Design review of a nanobody against an acetolactate synthase regulatory subunit domain

The target is the acetolactate synthase 3 regulatory subunit domain protein from Sphingomonadales.

Target sequence: MNDKIRIDFAMAEGAVLRVLGLIERRGYRLCAIGMTEHEDGETASMELEIAARDAGRDLAVLDRQIRRLVGIRAVARFPMPMASAA

Starting nanobody, numbered sequentially along the chain: QVQLQESGGGLVQTGGSLRLSCKASGRTSSLRVMAWSRQAPGKQREFVASINLSFDSTYYSGSVKGRFTVSRDNAKETVYLQMNDLKPEDSAVYYCAAAGGFFSINSVDSYKYWGRGTQVTVSS

Structure prediction before any mutation:
């Protein structure tokens, strides 16, 4: 059962590798990677399927860590959490 | 192996509509994206639209955004391209394409599987 996350980011040297490296260092396996370069030529999105290697990983922690990386514009998890719960 | 089969092409007047279908068969469980591209005579094949089969997210080239809609059935083995407000410049052979777990959505070079194509002709 894979976790699904979409990341919108500014294209810069090393941006993709910083995101993927963080995910693997935090104990997730990368199962699928889809990338879209937006028409502005400056931003892109990654749609990732990932799987925690061990029980007890908290996707909300990973979400916050990704958001702190330089150039990250948005992170969304799927299915999307309810605003008041989850 | 994955095989892709397009259908639904034809002749239509400017302003008209067509719906294309693409059925995937074979080892389809590894597919993550299905897409449409097109090629007019003397031109390079260009990306048109895609759907990520895991996220149900869609993406469109600027030339078709707002006029074309990509969708899929519940079995996730057939995708559709609804083409509205067709223009003569939309005339082309339309190809279905698919890829597995690593792909760049708007690059035709990243797609591994291709159909034989279906002709769409939009008359003045």
């Amino acid at each position: 059962m894979n976790d699904k996350i979409r990341i919108d980011f500014a294209m810069a040297e090393g941006a993709v590798l910083r995101v993927l490296g963080l995910i693997e260092r935090r104990g997730y396996r990368l199962c699928a990677i889809g990338m879209t370069e937006h028409e502005d030529g400056e931003t892109a999105s990654m749609e990732l399927e990932i799987a925690a290697r061990d029980a007890g990983r908290d996707l909300a922690v990973l979400d916050r860590q990704i958001r702190r990386l330089v150039g990250i514009r948005a992170v969304a998890r799927f299915p999307m959490p309810m605003a008041s719960a989850a | 192996q994955v095989q892709l089969q397009e259908s639904g092409g034809g002749l239509v007047q400017t302003g008209g509509s067509l719906r294309l279908s693409c059925k995937a068969s074979g080892r389809t469980s590894s597919l993550r994206v299905m897409a449409w591209s097109r090629q007019a005579p003397g031109k390079q094949r260009e990306f048109v639209a895609s759907i990520n089969l895991s996220f149900d997210s869609t993406y469109y080239s600027g030339s078709v955004k707002g006029r074309f809609t990509v969708s899929r059935d519940n079995a996730k083995e057939t995708v559709y391209l609804q083409m509205n407000d067709l223009k003569p410049e939309d005339s082309a052979v339309y190809y279905c394409a698919a890829a597995g777990g690593f792909f760049s959505i708007n690059s035709v070079d990243s797609y591994k599987y291709w159909g034989r194509g279906t002709q769409v002709t939009v008359s003045s």

All structures and binding outcomes here are computed, and none has been checked by experiment.

The first variant makes the change V108L in the binder's CDR3, where V108 has no steady contact with the target. The complex with this variant is predicted to be tighter than with the starting design. L108 makes no steady contact either, and the binder's I105 stops packing against target T36, so the contacts do not explain the gain. V108L is kept, and this variant becomes the reference, the best design so far, on which the next change is made.

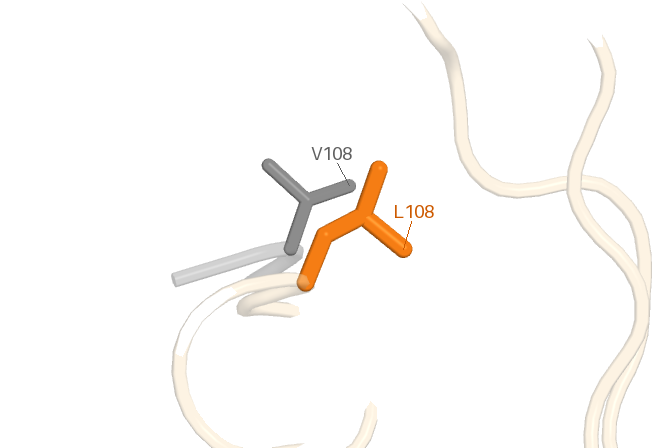
V108L is shown with the old side chain in gray and the new one in orange, while target residues, blue in the close-ups, are too far away to appear. Each close-up shows one of several predicted models, with close polar atoms joined by dashes; the description keeps to bonds found in a majority of the models.

G101A changes a CDR3 glycine whose backbone hydrogen-bonds to the backbone of target I33. The change pushes predicted binding upward. A101 keeps that bond and adds packing against target A32. The methyl group probably fills a small space beside the target strand, and alanine may also steady the loop, since it allows fewer backbone conformations than glycine. G101A joins the reference.

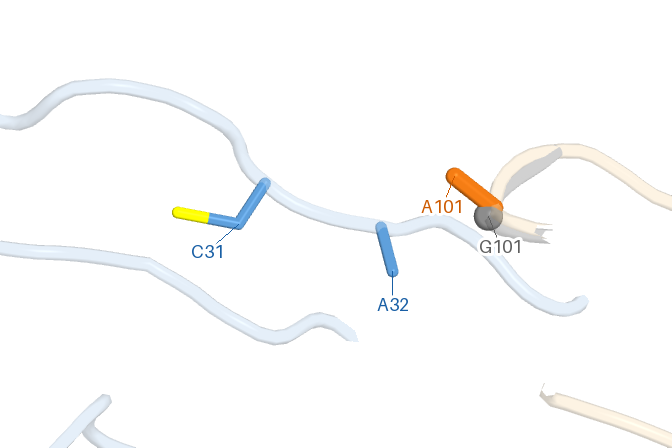
G101A is shown beside target C31 and A32.

A101W+S104P+I105R changes the part of CDR3 that runs along the same strand. A101 packs on target A32 and bonds to the I33 backbone, S104 only grazes target M35, and I105 pairs with the M35 backbone. The combination is expected to lower affinity sharply. No reliable bound arrangement emerges, so there are no new contacts to read. Tryptophan may be too large for the space alanine fills, proline may distort the paired backbone, and arginine introduces a charge, but these effects cannot be separated. The reference stands.

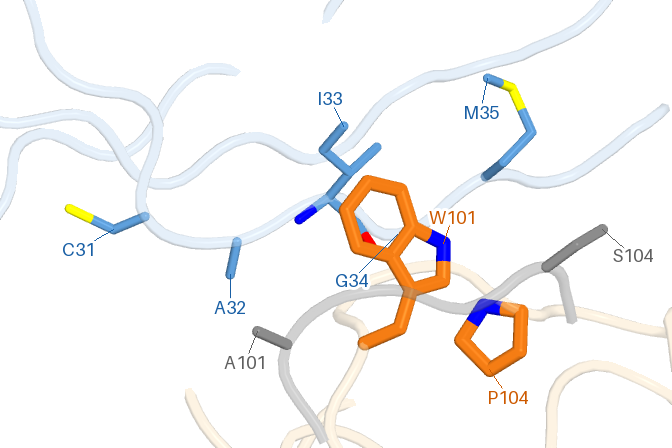
A101W and S104P are overlaid on the reference pose beside target C31 through M35.

I105Y alone replaces the isoleucine whose steady contact is its backbone hydrogen bond to target M35. Predicted binding is weakened relative to the reference. Y105 retains the bond, packs on target G34, M35 and T36, and hydrogen-bonds to target E47, while the binder's N52 loses its own bond to E47. The tyrosine may be trading one interaction for another at a cost in this version of the loop, though the contacts alone look favorable. This variant is not kept.

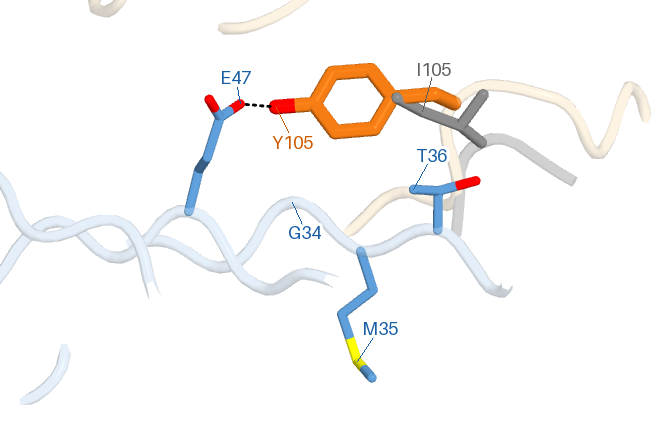
I105Y is shown with target G34, M35, T36 and E47.

R32W changes a CDR1 arginine that packs on target A32 and E49 and forms a salt bridge with E49. The modelled complex is likely to be much looser than with the reference. The variant has no dependable pose. Tryptophan cannot pair with the glutamate's negative charge, and its rigid ring is a poor substitute for a long, flexible side chain, so both charge and shape may matter. R32 stays.

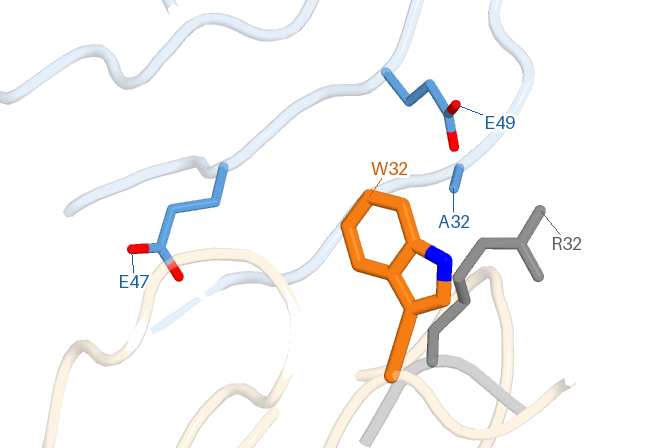
R32W is shown near target A32, E47 and E49.

F103V+S104Y+I105Y changes consecutive CDR3 residues. F103 pairs with the backbone of target I33 and M35 and packs on G34, S104 just brushes M35, and I105 bonds to the M35 backbone. Together the changes push predicted binding upward. The backbone bonds all survive. V103 gives up the packing on G34, Y104 packs on M35, and Y105 lies across target G34, M35, T36 and E47, hydrogen-bonding to E47. The binder loses the bonds from N52 to target E47 and from N106 to the target E37 backbone.

Because I105Y alone is unfavorable, its value seems to depend on its neighbors. F103 and Y105 both reach G34, so the smaller valine may make room for the tyrosine, and valine also suits an extended strand. The new packing from Y104 could contribute as well, and no variant separates these explanations. All three changes enter the reference.

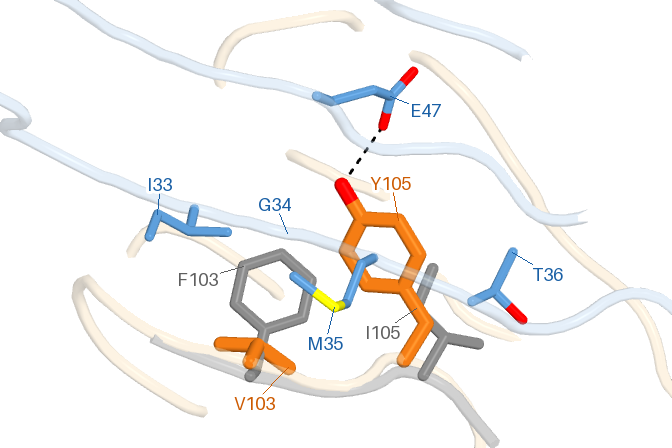
I105Y and F103V are shown along target I33 through T36, with E47 nearby.

Y105S replaces the tyrosine that covers target G34, M35, T36 and E47 and bonds to E47 and the M35 backbone. It is expected to lower affinity. S105 keeps the backbone pairing and adds hydrogen bonds to the M35 backbone and to T36. The binder's N52 regains its bond to E47, and its R32 packs on target A32 and E49 again. These gains apparently do not make up for the tyrosine's broad packing and its reach to E47, so Y105 stays.

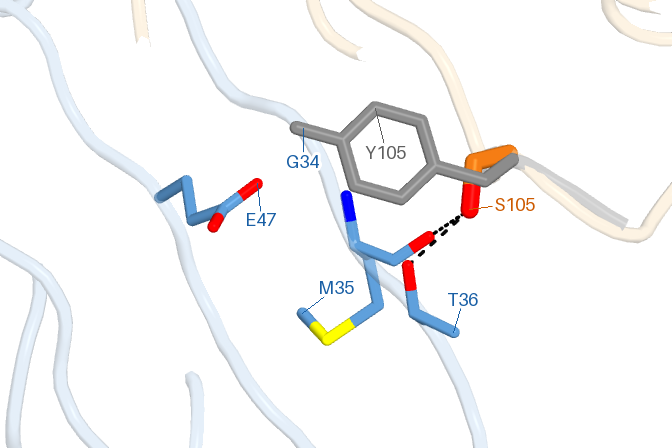
Y105S is shown with target G34, M35, T36 and E47.

S57R+F102Y+Y104T spans CDR2 and CDR3. S57 hydrogen-bonds to target E47, F102 packs on target I33, and Y104 packs on target M35. The prediction is for greatly weakened binding relative to the reference. No trustworthy pose is found. Arginine might seem a natural partner for E47, but it is far longer than serine and would sit near the positively charged target R6. The other changes add a hydroxyl near I33 and remove a ring from M35, so the cause remains open. None is kept.

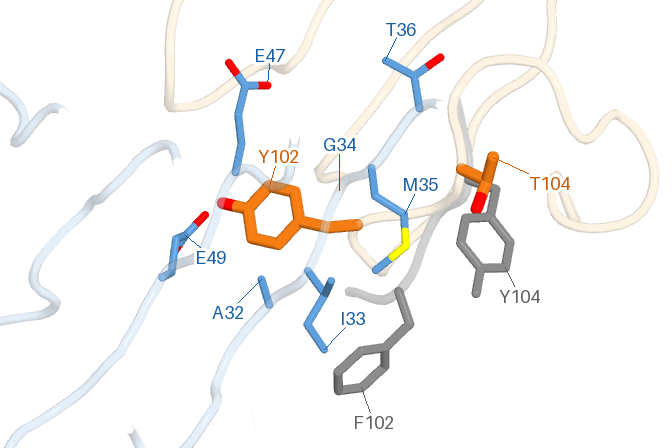
F102Y and Y104T are overlaid on the reference pose near target A32 through T36, E47 and E49.

F55L+Y59S+Y104H changes three aromatic residues of the binder. In CDR2, F55 packs on target K4, I5, E47, L48 and F78, and Y59 on target T36, H38 and E47, while Y104 in CDR3 rests on target M35. The predicted complex is much looser than with the reference. The variant does not settle into a credible binding position. Each replacement is smaller, so a combined loss of packing surface is a plausible cause, although no single change can be blamed. The reference is unchanged.

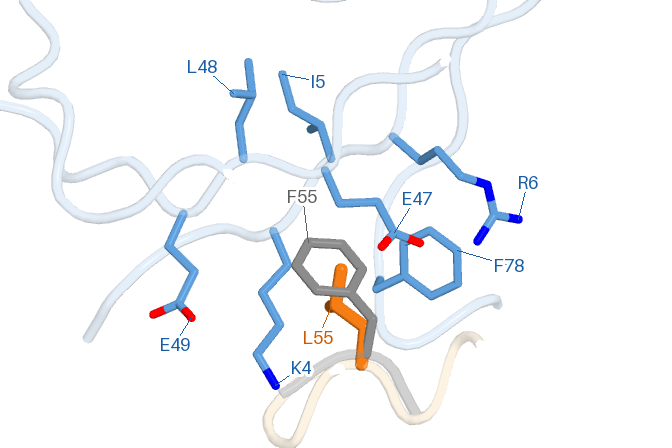
F55L is overlaid on the reference pose among target K4, I5, R6, E47, L48, E49 and F78.

V103M changes the valine whose backbone pairs with target I33 and M35. It pushes predicted binding downward. M103 keeps the pairing, and the binder's F102 gains packing on target L30, so no lost contact accounts for the result. One possibility is that a short, beta-branched side chain holds this stretch in strand form better than flexible methionine does. V103 is retained.

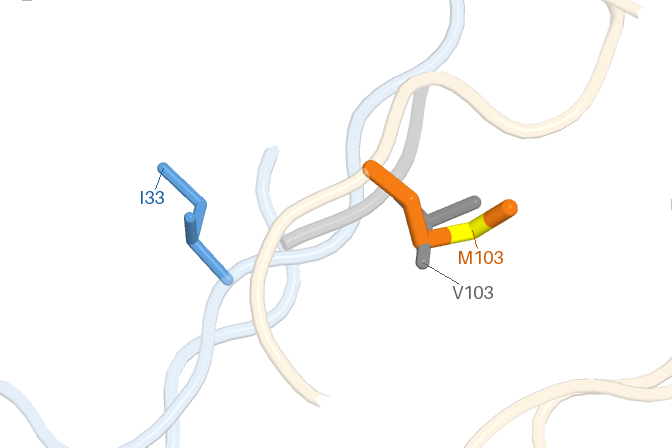
V103M is shown next to target I33.

S57E replaces the CDR2 serine that hydrogen-bonds to target E47. It is expected to lower affinity severely. The variant yields no convincing pose. A glutamate here would put negative charge next to E47 and need more room than serine, so repulsion and crowding are both plausible. The arginine-bearing variant also loses its pose, which fits a preference for a small neutral residue, although that variant carries other changes. S57 stays.

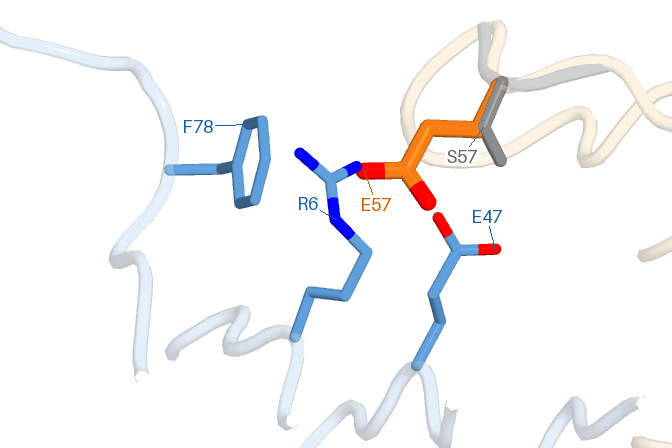
S57E is overlaid on the reference pose near target R6, E47 and F78.

F102P changes the CDR3 phenylalanine that packs on target I33. Binding is predicted to be greatly weakened relative to the reference. P102 makes only glancing contact with I33, and the neighboring A101 loses its backbone bond to that residue. Proline probably does double damage, removing a hydrophobic surface and constraining the backbone where it needs to follow the target strand. The change is dropped.

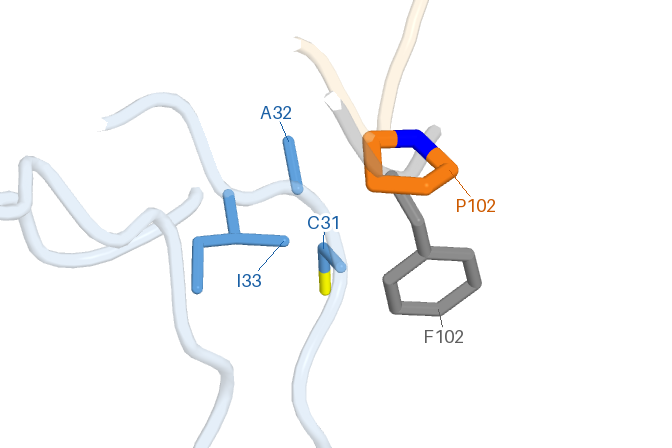
F102P is shown beside target C31, A32 and I33.

F55L+V103I+Y104I alters the phenylalanine that packs on target K4, I5, E47, L48 and F78, the valine paired with target I33 and M35, and the tyrosine on M35. The modelled complex is likely far looser than with the reference. L55 still reaches K4, E47 and F78 but loses I5 and L48. I103 preserves the backbone pairing, while I104 hardly reaches M35. New contacts from binder F102 to target L30 and from binder N106 to target T36 do not compensate. The thinner packing at 55 and 104 suggests that hydrophobicity cannot stand in for a ring's size and shape, though the changes are not tested separately. The variant is set aside.

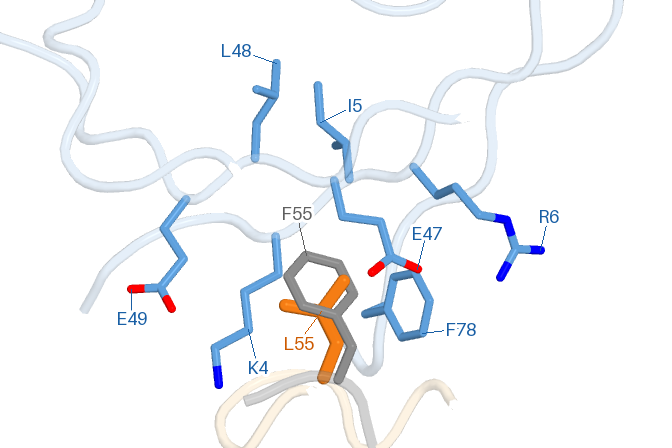
F55L is shown among target K4, I5, R6, E47, L48, E49 and F78.

Y105R+N106T+L108A changes the later part of CDR3. Y105 packs across target G34, M35, T36 and E47 and bonds to E47 and the M35 backbone, N106 lightly touches target T36 and E37, and L108 has no steady contact. The set pushes predicted binding steeply downward. R105 keeps the backbone bond and forms a salt bridge with E47, but loses the ring's packing and comes close to the like charge of target R6. T106 and A108 remain as peripheral as the residues they replace. The binder's N52 bonds to and packs on E47, and its Y59 bonds to the target E39 backbone. Lost packing and repulsion may outweigh these gains, and L108A could also matter, given the earlier effect of V108L. The reference stands.

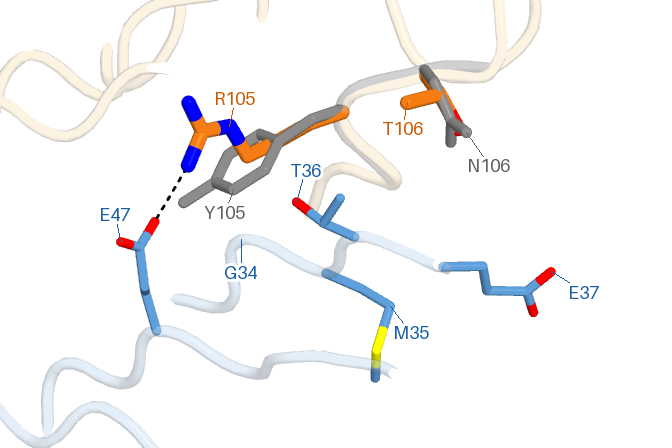
Y105R and N106T are shown near target G34 through E37 and E47.

R32K+V103L+Y104N changes the arginine that forms a salt bridge with target E49, the valine paired with target I33 and M35, and the tyrosine packed on M35. It is expected to lower affinity substantially. Each new residue keeps the corresponding contact, yet the binder's A101 loses its backbone bond to I33. This hints at a disturbed strand pairing, but the contacts explain little of so large a drop and do not identify the change responsible. None is carried forward.

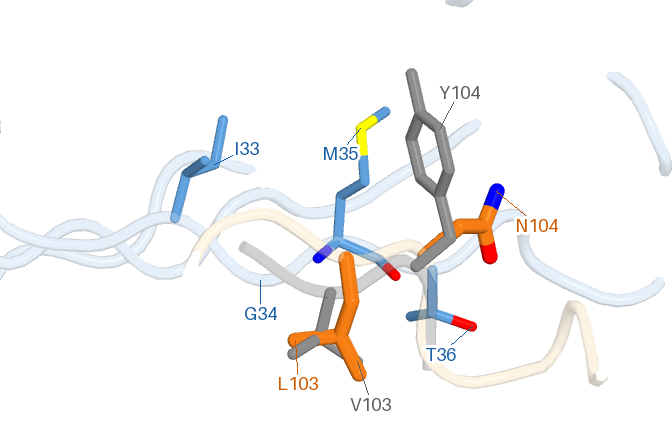
V103L and Y104N are shown along target I33 through T36.

Y105W replaces the tyrosine that packs on target G34, M35, T36 and E47 and bonds to E47 and the M35 backbone. The computed result is much weaker binding than with the reference. W105 packs on the same residues and keeps the backbone bond, but the side-chain bond to E47 disappears, and the binder's N52 bonds to E47 instead. Serine also lacks that bond and costs less, so the bulk of tryptophan probably adds a penalty of its own. Y105 is retained.

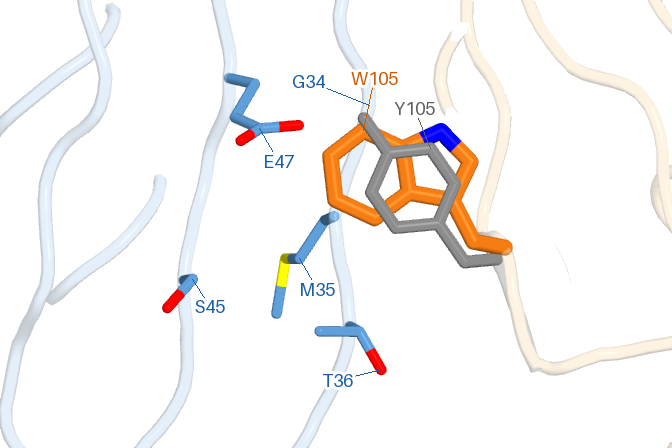
Y105W is shown with target G34, M35, T36, S45 and E47.

The best design overall carries G101A+F103V+S104Y+I105Y+V108L. It is predicted to bind far better than the starting nanobody, although confidence in its modelled interface is only moderate.

Final sequence: QVQLQESGGGLVQTGGSLRLSCKASGRTSSLRVMAWSRQAPGKQREFVASINLSFDSTYYSGSVKGRFTVSRDNAKETVYLQMNDLKPEDSAVYYCAAAGAFVYYNSLDSYKYWGRGTQVTVSS

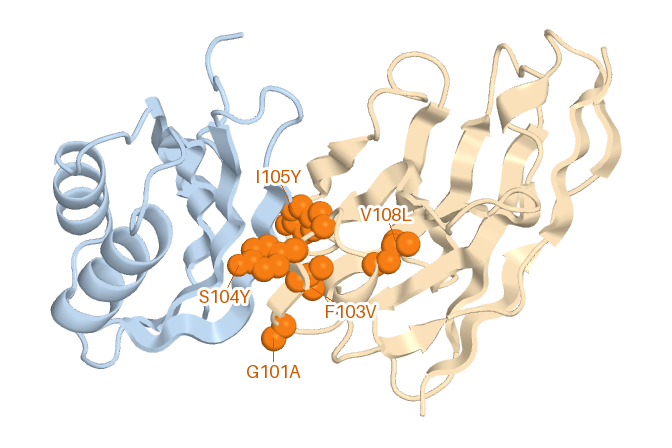
The whole final complex is shown with the target in pale blue, the binder in pale orange and the side chains that differ from the start as orange spheres.

The predictions favor a binder whose CDR3 pairs with the target strand at I33 and M35 through the backbones of positions 101, 103 and 105. Along that stretch they favor a small alanine at 101 against target A32, phenylalanine at 102 on I33, a compact valine at 103, and tyrosines at 104 and 105, the first on M35 and the second spanning G34 to T36 and bonding to E47. The residues at 103 to 105 are best treated as a set, since the tyrosine at 105 is unfavorable when introduced alone. Leucine is preferred to valine at 108, for no evident reason in the contacts.

Outside CDR3, the favored design keeps R32 paired with target E49, a small neutral S57 bonded to target E47, F55 on the patch formed by target K4, I5, E47, L48 and F78, and Y59 on target T36, H38 and E47. It also retains untested hydrogen bonds from S54 to target K4 and E49 and from framework G62 to target E39. The predictions argue against proline in the paired stretch, tryptophan at 32 or 105, methionine at 103 and negative charge beside E47. Less directly, from combined changes, they also discourage shrinking the aromatic contacts or bringing arginine near target R6.